Designing a minibinder against a bacterial PurE domain-containing protein

Target, a bacterial PurE domain-containing protein (possibly a single domain of it): MANNSIKAILILGSTSDEVFAGKITEKLTEYGISFEQHVASAHKQAREALEILEKHKDEKVIYITIAGRSNALSGFVAGNSNKPVIACPPFADKLDMMVNVNSTLQMPSNVPVMTILDPVNAALAIKRISELTN

Starting binder: GYTEEEIEIGARILLQFLKENGQDERYNILKKKADKKDYKKMTKLINKFADELEAEGLPIFPQQ

This is the structural model for those sequences.
Amino acid sequence: MANNSIKAILILGSTSDEVFAGKITEKLTEYGISFEQHVASAHKQAREALEILEKHKDEKVIYITIAGRSNALSGFVAGNSNKPVIACPPFADKLDMMVNVNSTLQMPSNVPVMTILDPVNAALAIKRISELTN
Amino acid sequence: GYTEEEIEIGARILLQFLKENGQDERYNILKKKADKKDYKKMTKLINKFADELEAEGLPIFPQQ
């Protein structure tokens, strides 16, 4: 029987976020969940993010945005796609965390972002959503 | 570095948390720097106090 499983699409704000992203992808691998990982560089982030969204527009996917500080990536992805978005921001210190969490919680109407700070819990959330769609 | 707006956001969040948890000494210290818009010291104090409070069992955000 074919299983049309959800794929996780990780969008990183920088190559420096790859170690943190590994905490998520390690668990996704453990759960048998397929994933792709992309970087949307700060220089051309909106354009690069749109290219990623177009690539996956007809796929059964959940986006995970991994971007520090007041990065608009999670809101941009959620506002330009009809797919679920989990913001799992890395933070260098507590001020970074305060700003980043605040920005992911202050979304306008029709821009839904789910914020999960623990990368292990972000992967687990995808697993649980996948089980609901089977 | 952080922008002034980012530092103001962090200061507001931490000041509210300090007030709600009876942290009067830390509140007064941070409030004084915030009133003077001493952003360099505010950044240092925000991170210092949040780390200390977490170590004391008062984390600002729940963690798992």

The structures and binding effects described here are model predictions, and experiments might show something different.

1. With K41->E + I60->V, predicted binding to the target rises. In the binder's C-terminal loop, I60 only grazes target M98, whereas the shorter V60 rests against it. On binder helix 1, I9 gains contact with target V99, and I13 with target N102. Position 41, on helix 3, has no lasting contact as either residue, so a better nonpolar fit is the likelier cause, though the substitutions are not separated. Both carry forward into the reference, the best design so far.

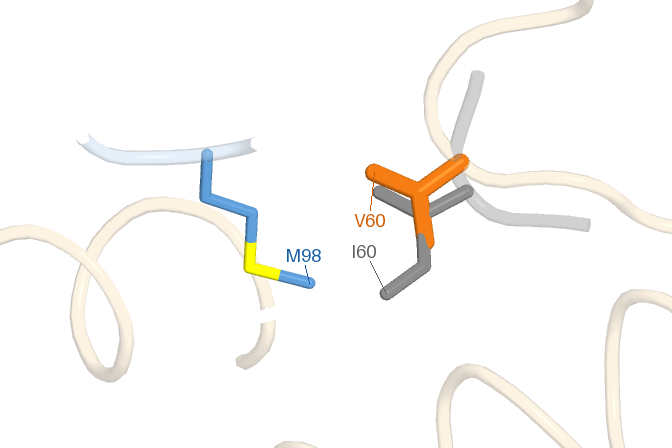
I60->V beside target M98, with the old side chain gray, the new one orange and the target blue. These views use one predicted model apiece and draw its polar contacts as dashes; the text goes by what most predictions agree on, which may be fewer bonds.

2. E6->R + G10->S + A50->N is predicted to make the binder far less potent at binding than the reference. On helix 1, E6 forms a salt bridge with target R69, hydrogen-bonds to S70 and lies against V99, while binder G10 skims target L95 and M98. On helix 3, A50 touches target K94. The variant cannot be placed reliably. Charge repulsion from target R69 is plausible, as is crowding by the larger serine and asparagine.

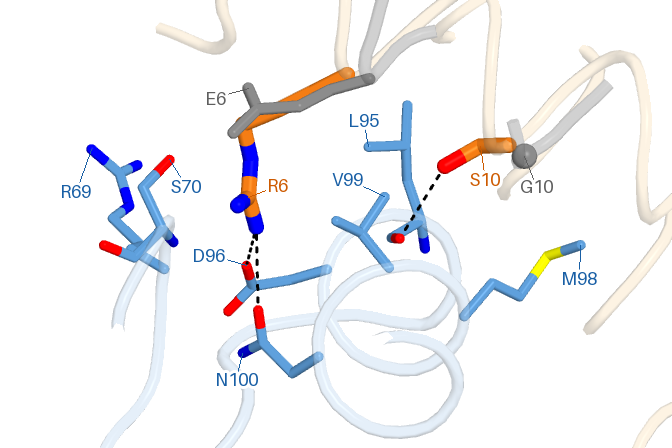
E6->R + G10->S near target R69, S70, L95, M98 and V99.

3. The I9->R + I13->L + A50->N variant shows much poorer computed binding. In the reference, binder I9 covers target V99 and N102, I13 covers target M98 and N102, and A50 meets target K94. Two of these nonpolar side chains become charged or polar, and the third changes its branching. That may spoil the packing, but no dependable bound structure emerges to show it.

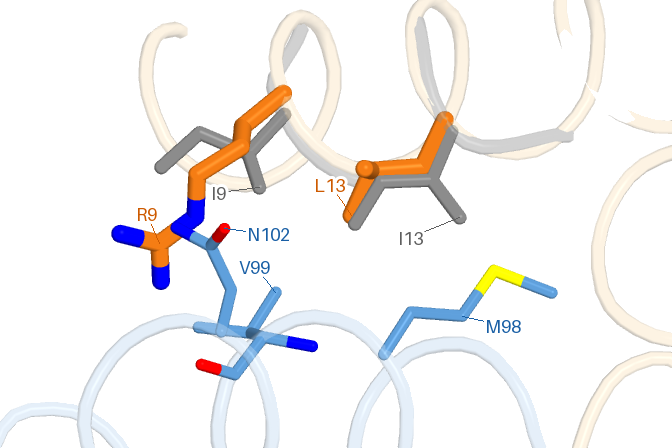
I9->R + I13->L, overlaid on the reference pose, with target M98, V99 and N102.

4. E6->Q + L14->Y appears, in the model, to impair binding severely. Glutamine keeps roughly the shape of binder E6 but lacks the charge that pairs with target R69. Further along helix 1, tyrosine puts a bulky ring where L14 fits against target M98. Either could be costly, and the variant's position on the target is too uncertain to tell.

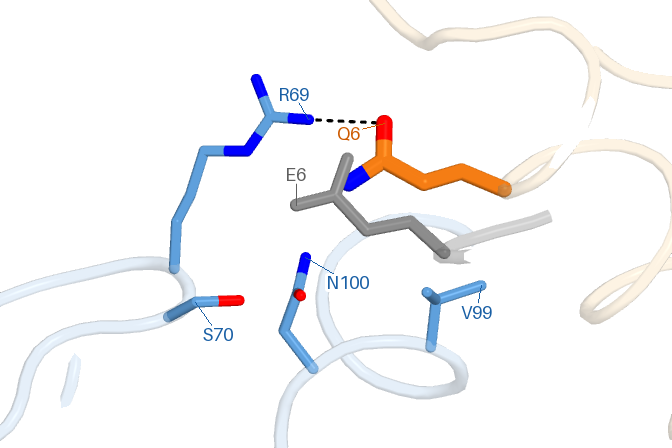
E6->Q with target R69, S70, V99 and N100.

5. Given E6->R + I46->M, modelled binding drops sharply. Binder I46, on helix 3, sits against target L95 and M98. Methionine is also nonpolar, but longer and more flexible. No trustworthy complex is obtained, so the new contacts are unknown. This step shares the loss of E6 with steps 2 and 4, which suggests that the negative charge facing target R69 matters.

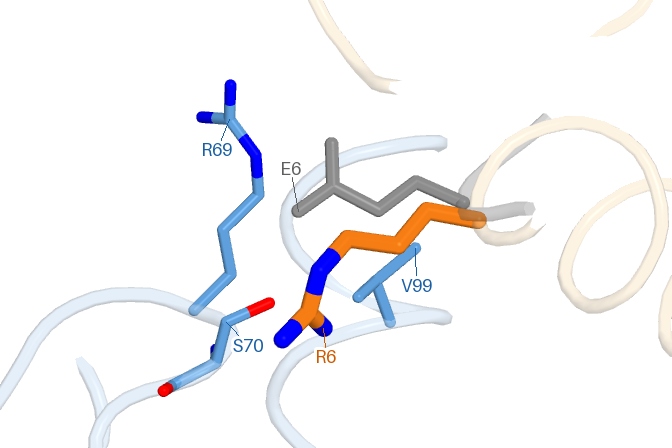
E6->R, superimposed on the reference pose, with target R69, S70 and V99.

6. E25->K + A50->G + F61->Y is expected to make the binder more potent at binding than the reference. In the binder's C-terminal loop, Y61 keeps an aromatic ring against target M97, M98 and V101, without the contact F61 makes with target L117. G50 largely withdraws from target K94, and binder E54 now lies along that lysine, perhaps using the vacated room. Binder I9 loosens from target N102, and position 25, on helix 2, stays off the interface. No substitution can be credited alone, and all three enter the new reference.

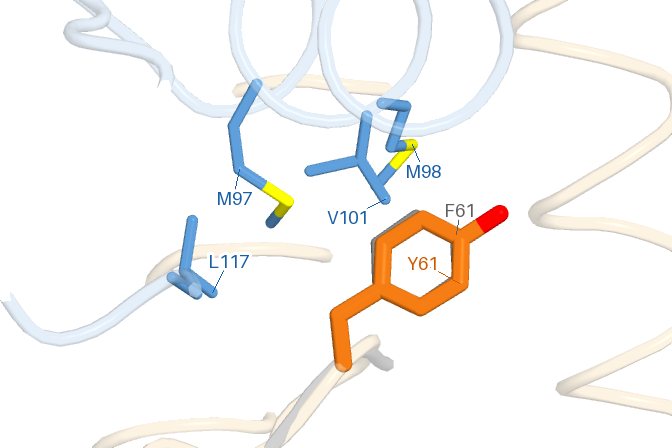
F61->Y with target M97, M98, V101 and L117.

7. The E54->K + Y61->G + Q63->L variant shows far poorer predicted binding. On helix 3, lysine replaces an acid that pairs with target K94, inviting repulsion. Glycine removes the ring that covers target M97, M98 and V101, and leucine replaces a loop glutamine that touches target L117. With no credible placement for the variant, these possible costs cannot be ranked.

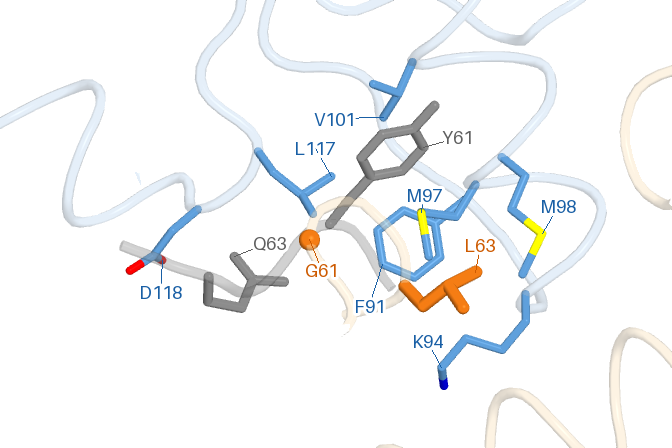
Q63->L + Y61->G, overlaid on the reference pose, near target M97, M98, V101 and L117.

8. I7->T + I46->L + Y61->A appears to impair computed binding greatly. Binder I7, on helix 1, only brushes target L95, whereas I46 is seated on target L95 and M98, and Y61 on target M97, M98 and V101. The new binding geometry is unresolved. Reshaping position 46 while removing the ring at 61 may weaken the packing around target M98 from both sides.

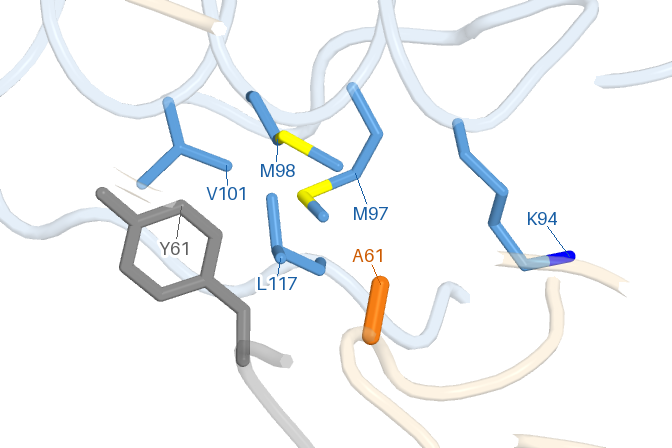
Y61->A with target K94, M97, M98, V101 and L117.

9. With Y2->L + E6->A + I9->R, predicted binding falls steeply. In the binder's N-terminal loop, Y2 lies against target R69, L95 and D96 and hydrogen-bonds to target D93 and the D96 backbone. L2 retains only the packing with R69 and L95. A6 cannot form the salt bridge to target R69, and binder G1 loses its backbone hydrogen bond there. R9 gains packing and a hydrogen bond to the backbone at target V99, apparently too little to replace the polar network.

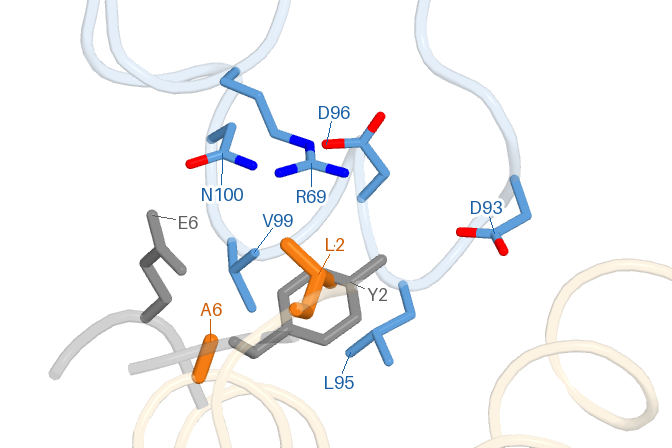
Y2->L + E6->A near target R69, D93, L95, D96 and V99.

10. G1->A + Q64->I is predicted to leave the binder much less potent at binding than the reference. Both ends of the binder lose backbone hydrogen bonds, G1 with target R69 and Q64 with target N121. A1 finds no stable partner, I64 settles against target L105, and binder E6 stops packing against target R69. The chain ends may help hold the binder in position, though their effects are not separated.

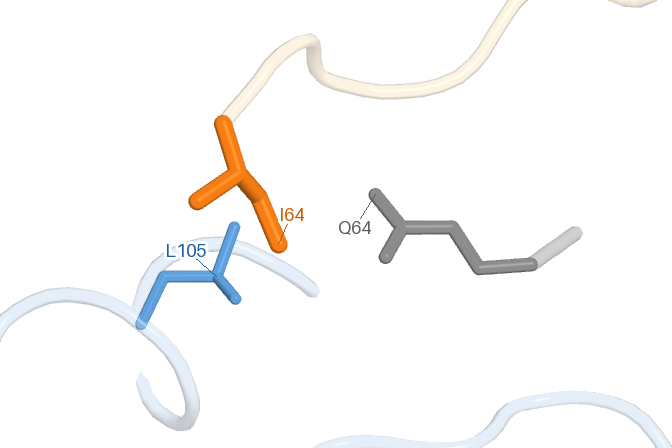
Q64->I beside target L105, with the reference binder overlaid on the variant's pose.

11. The T43->E + V60->I + Q63->I variant shows much poorer modelled binding. E43, on helix 3, still touches target L95, and I60 still touches target M98. Position 63 lets go of target L117, but binder Y61 picks that contact up. These modest shifts do not explain so large a loss. One possibility is that a negative charge is poorly suited to the nonpolar surface of L95.

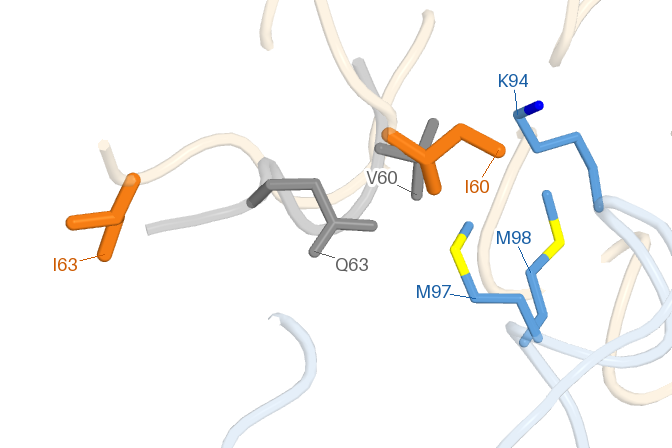
Q63->I + V60->I near target K94, M97 and M98, with the reference binder superimposed on the variant's pose.

12. I9->L + Y61->A + Q64->S appears to impair predicted binding. Binder L9 meets target V99 more fully than I9 does, but A61 no longer reaches target M97, M98 or V101. The loop also loses the hydrogen bond from position 64 to target N121 and the contact of Q63 with target L117. Binder P62 comes to rest on target V101, which may partly compensate, since the penalty is smaller than in step 8, where A61 also appears.

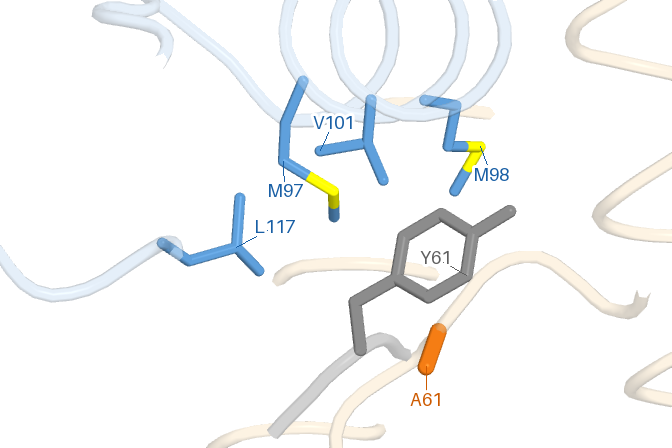
Y61->A with target M97, M98, V101 and L117.

13. Given I46->V + N47->Y + Y61->W, computed binding drops heavily. Binder N47, on helix 3, hydrogen-bonds to target D93 and to the backbone of target K94 and L95, an arrangement that a large tyrosine is unlikely to reproduce. Valine shortens the side chain facing target L95 and M98, while tryptophan enlarges the ring at 61. The variant has no reliable docked position, so each explanation remains an inference.

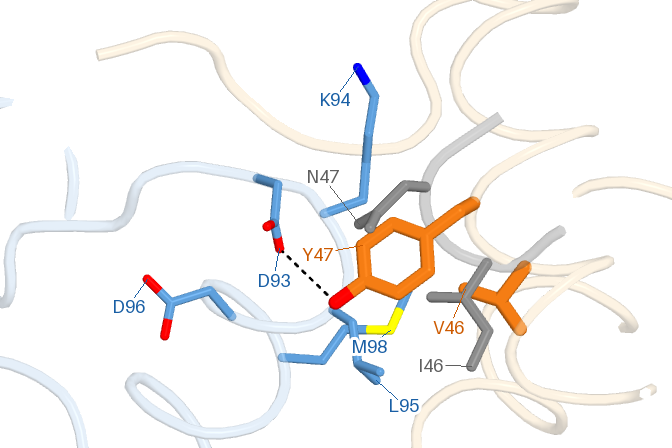
N47->Y + I46->V with target D93, K94, L95, D96 and M98.

14. E6->R + Y61->Q is expected to render the binder far less potent at binding than the reference. R6 stays on target V99 and hydrogen-bonds to target N100, but the salt bridge is gone. Binder G1 and Y2 both disengage from target R69, and Y2 loses its bond to the target D96 backbone while gaining packing on D93. Q61 holds none of the tyrosine's contacts. Weakening both ends of the binder together probably accounts for the decline.

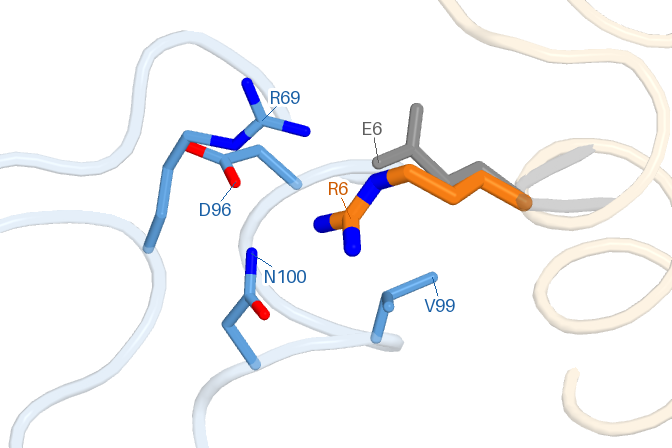
E6->R with target R69, D96, V99 and N100, the reference binder being overlaid on the variant's pose.

15. The L14->M + D51->S variant shows far poorer binding in the model. Binder M14 touches target M98 as L14 does. On helix 3, however, S51 scarcely reaches target K94, with which D51 forms a salt bridge, and binder E54 loses its packing on that lysine. The tail rearranges, with P62 replacing Q63 on target L117 and Q64 reaching target F20 and the P89 backbone. A weaker grip on K94 seems the likeliest cause, though the methionine may contribute.

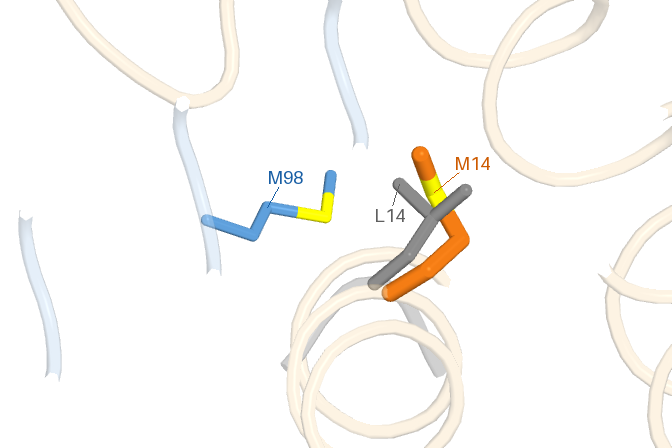
L14->M beside target M98.

16. E6->R + I9->L + V60->K appears to impair modelled binding severely. R6 finds a salt bridge with target D96 and hydrogen bonds to target N100 and the R69 backbone, yet its charge sits close to that of R69. Binder G1 and Y2 lose their hydrogen bonds to target R69 and D96, respectively. Binder L9 and I13 gain contact with target V99, but K60 and I46 both come away from target M98. The new contacts seem not to repay the repulsion and lost packing.

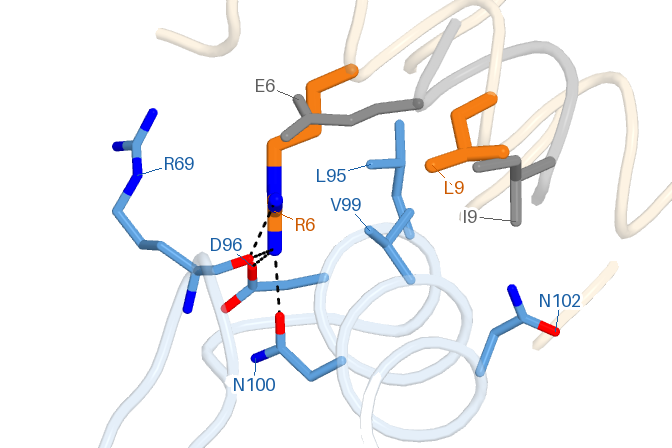
E6->R + I9->L near target R69, D96, V99, N100 and N102.

17. With E6->Q + I9->L, predicted binding drops sharply. Binder Q6 keeps contact with target V99 but neither packs against nor pairs with target R69. L9 takes up contact with target N102 as binder I13 loses it, and binder Q63 leaves target L117. Because glutamine is so close to glutamate in size, this step points toward the charge itself, although the leucine is a confounder.

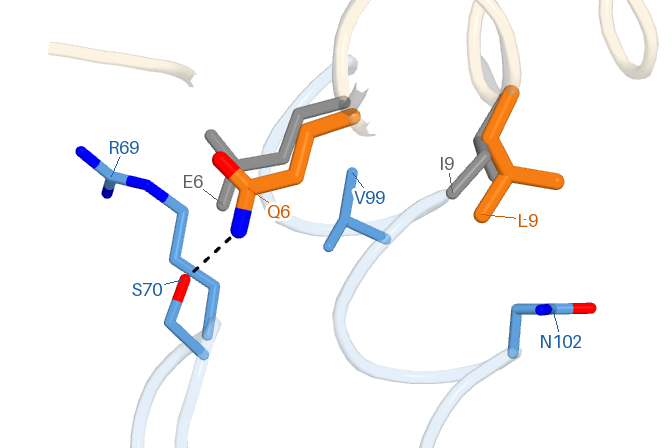
E6->Q + I9->L with target R69, S70, V99 and N102.

18. Y2->M + E6->G + Q63->N is computed to make the binder much less potent at binding than the reference. M2 lies against target L95, D96 and V99 but lacks the tyrosine's hydrogen bonds and its contact with target R69. G6 has no side chain to pair with R69 and may also loosen helix 1. The shorter N63 does not hold target L117. As in step 9, nonpolar contact seems a poor replacement for the N-terminal polar network.

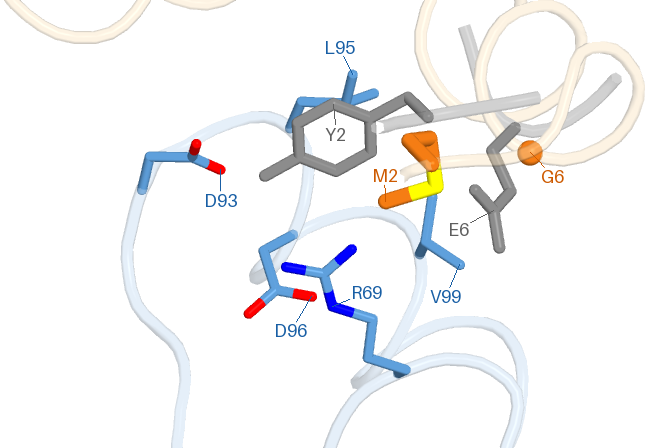
Y2->M + E6->G with target R69, D93, L95, D96 and V99.

The best design overall is the reference established in step 6. It carries E25->K + K41->E + A50->G + I60->V + F61->Y, has a confidently modelled interface, and is predicted to bind far better than the starting binder.

Final binder: GYTEEEIEIGARILLQFLKENGQDKRYNILKKKADKKDYKEMTKLINKFGDELEAEGLPVYPQQ

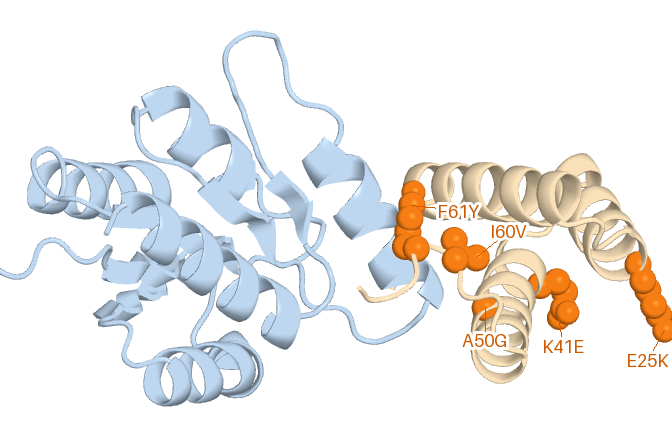
The whole final complex, with the target pale blue, the binder pale orange and the side chains that differ from the start as orange spheres.

The predictions favor a nonpolar center that fits the target helix bearing L95, M97, M98 and V101. Binder I13, L14, I46 and V60 surround target M98 with aliphatic side chains, T43 rests on target L95, and position 61 supplies an aromatic ring, tyrosine in the best design. Position 50 stays small, and the tail residues Q63 and Q64 reach target L117 and N121.

Around that center, the predictions favor complementary charges and well-placed hydrogen bonds. Target R69 is met by a glutamate at binder position 6, supported by G1 and Y2. Target K94 is met by the binder's acidic D51 and E54, and target D93 and the nearby backbone by the binder's N47 amide and Y2.

Since every step combines substitutions, the preferences at single positions are inferred. The most consistent is to keep E6, as every variant lacking it is predicted to bind far worse. The predictions also argue against removing the acids facing target K94, losing the ring at 61, giving up the hydrogen bonds of G1, Y2 or N47, and placing charged side chains at binder positions 9, 43 or 60, which face nonpolar parts of the target.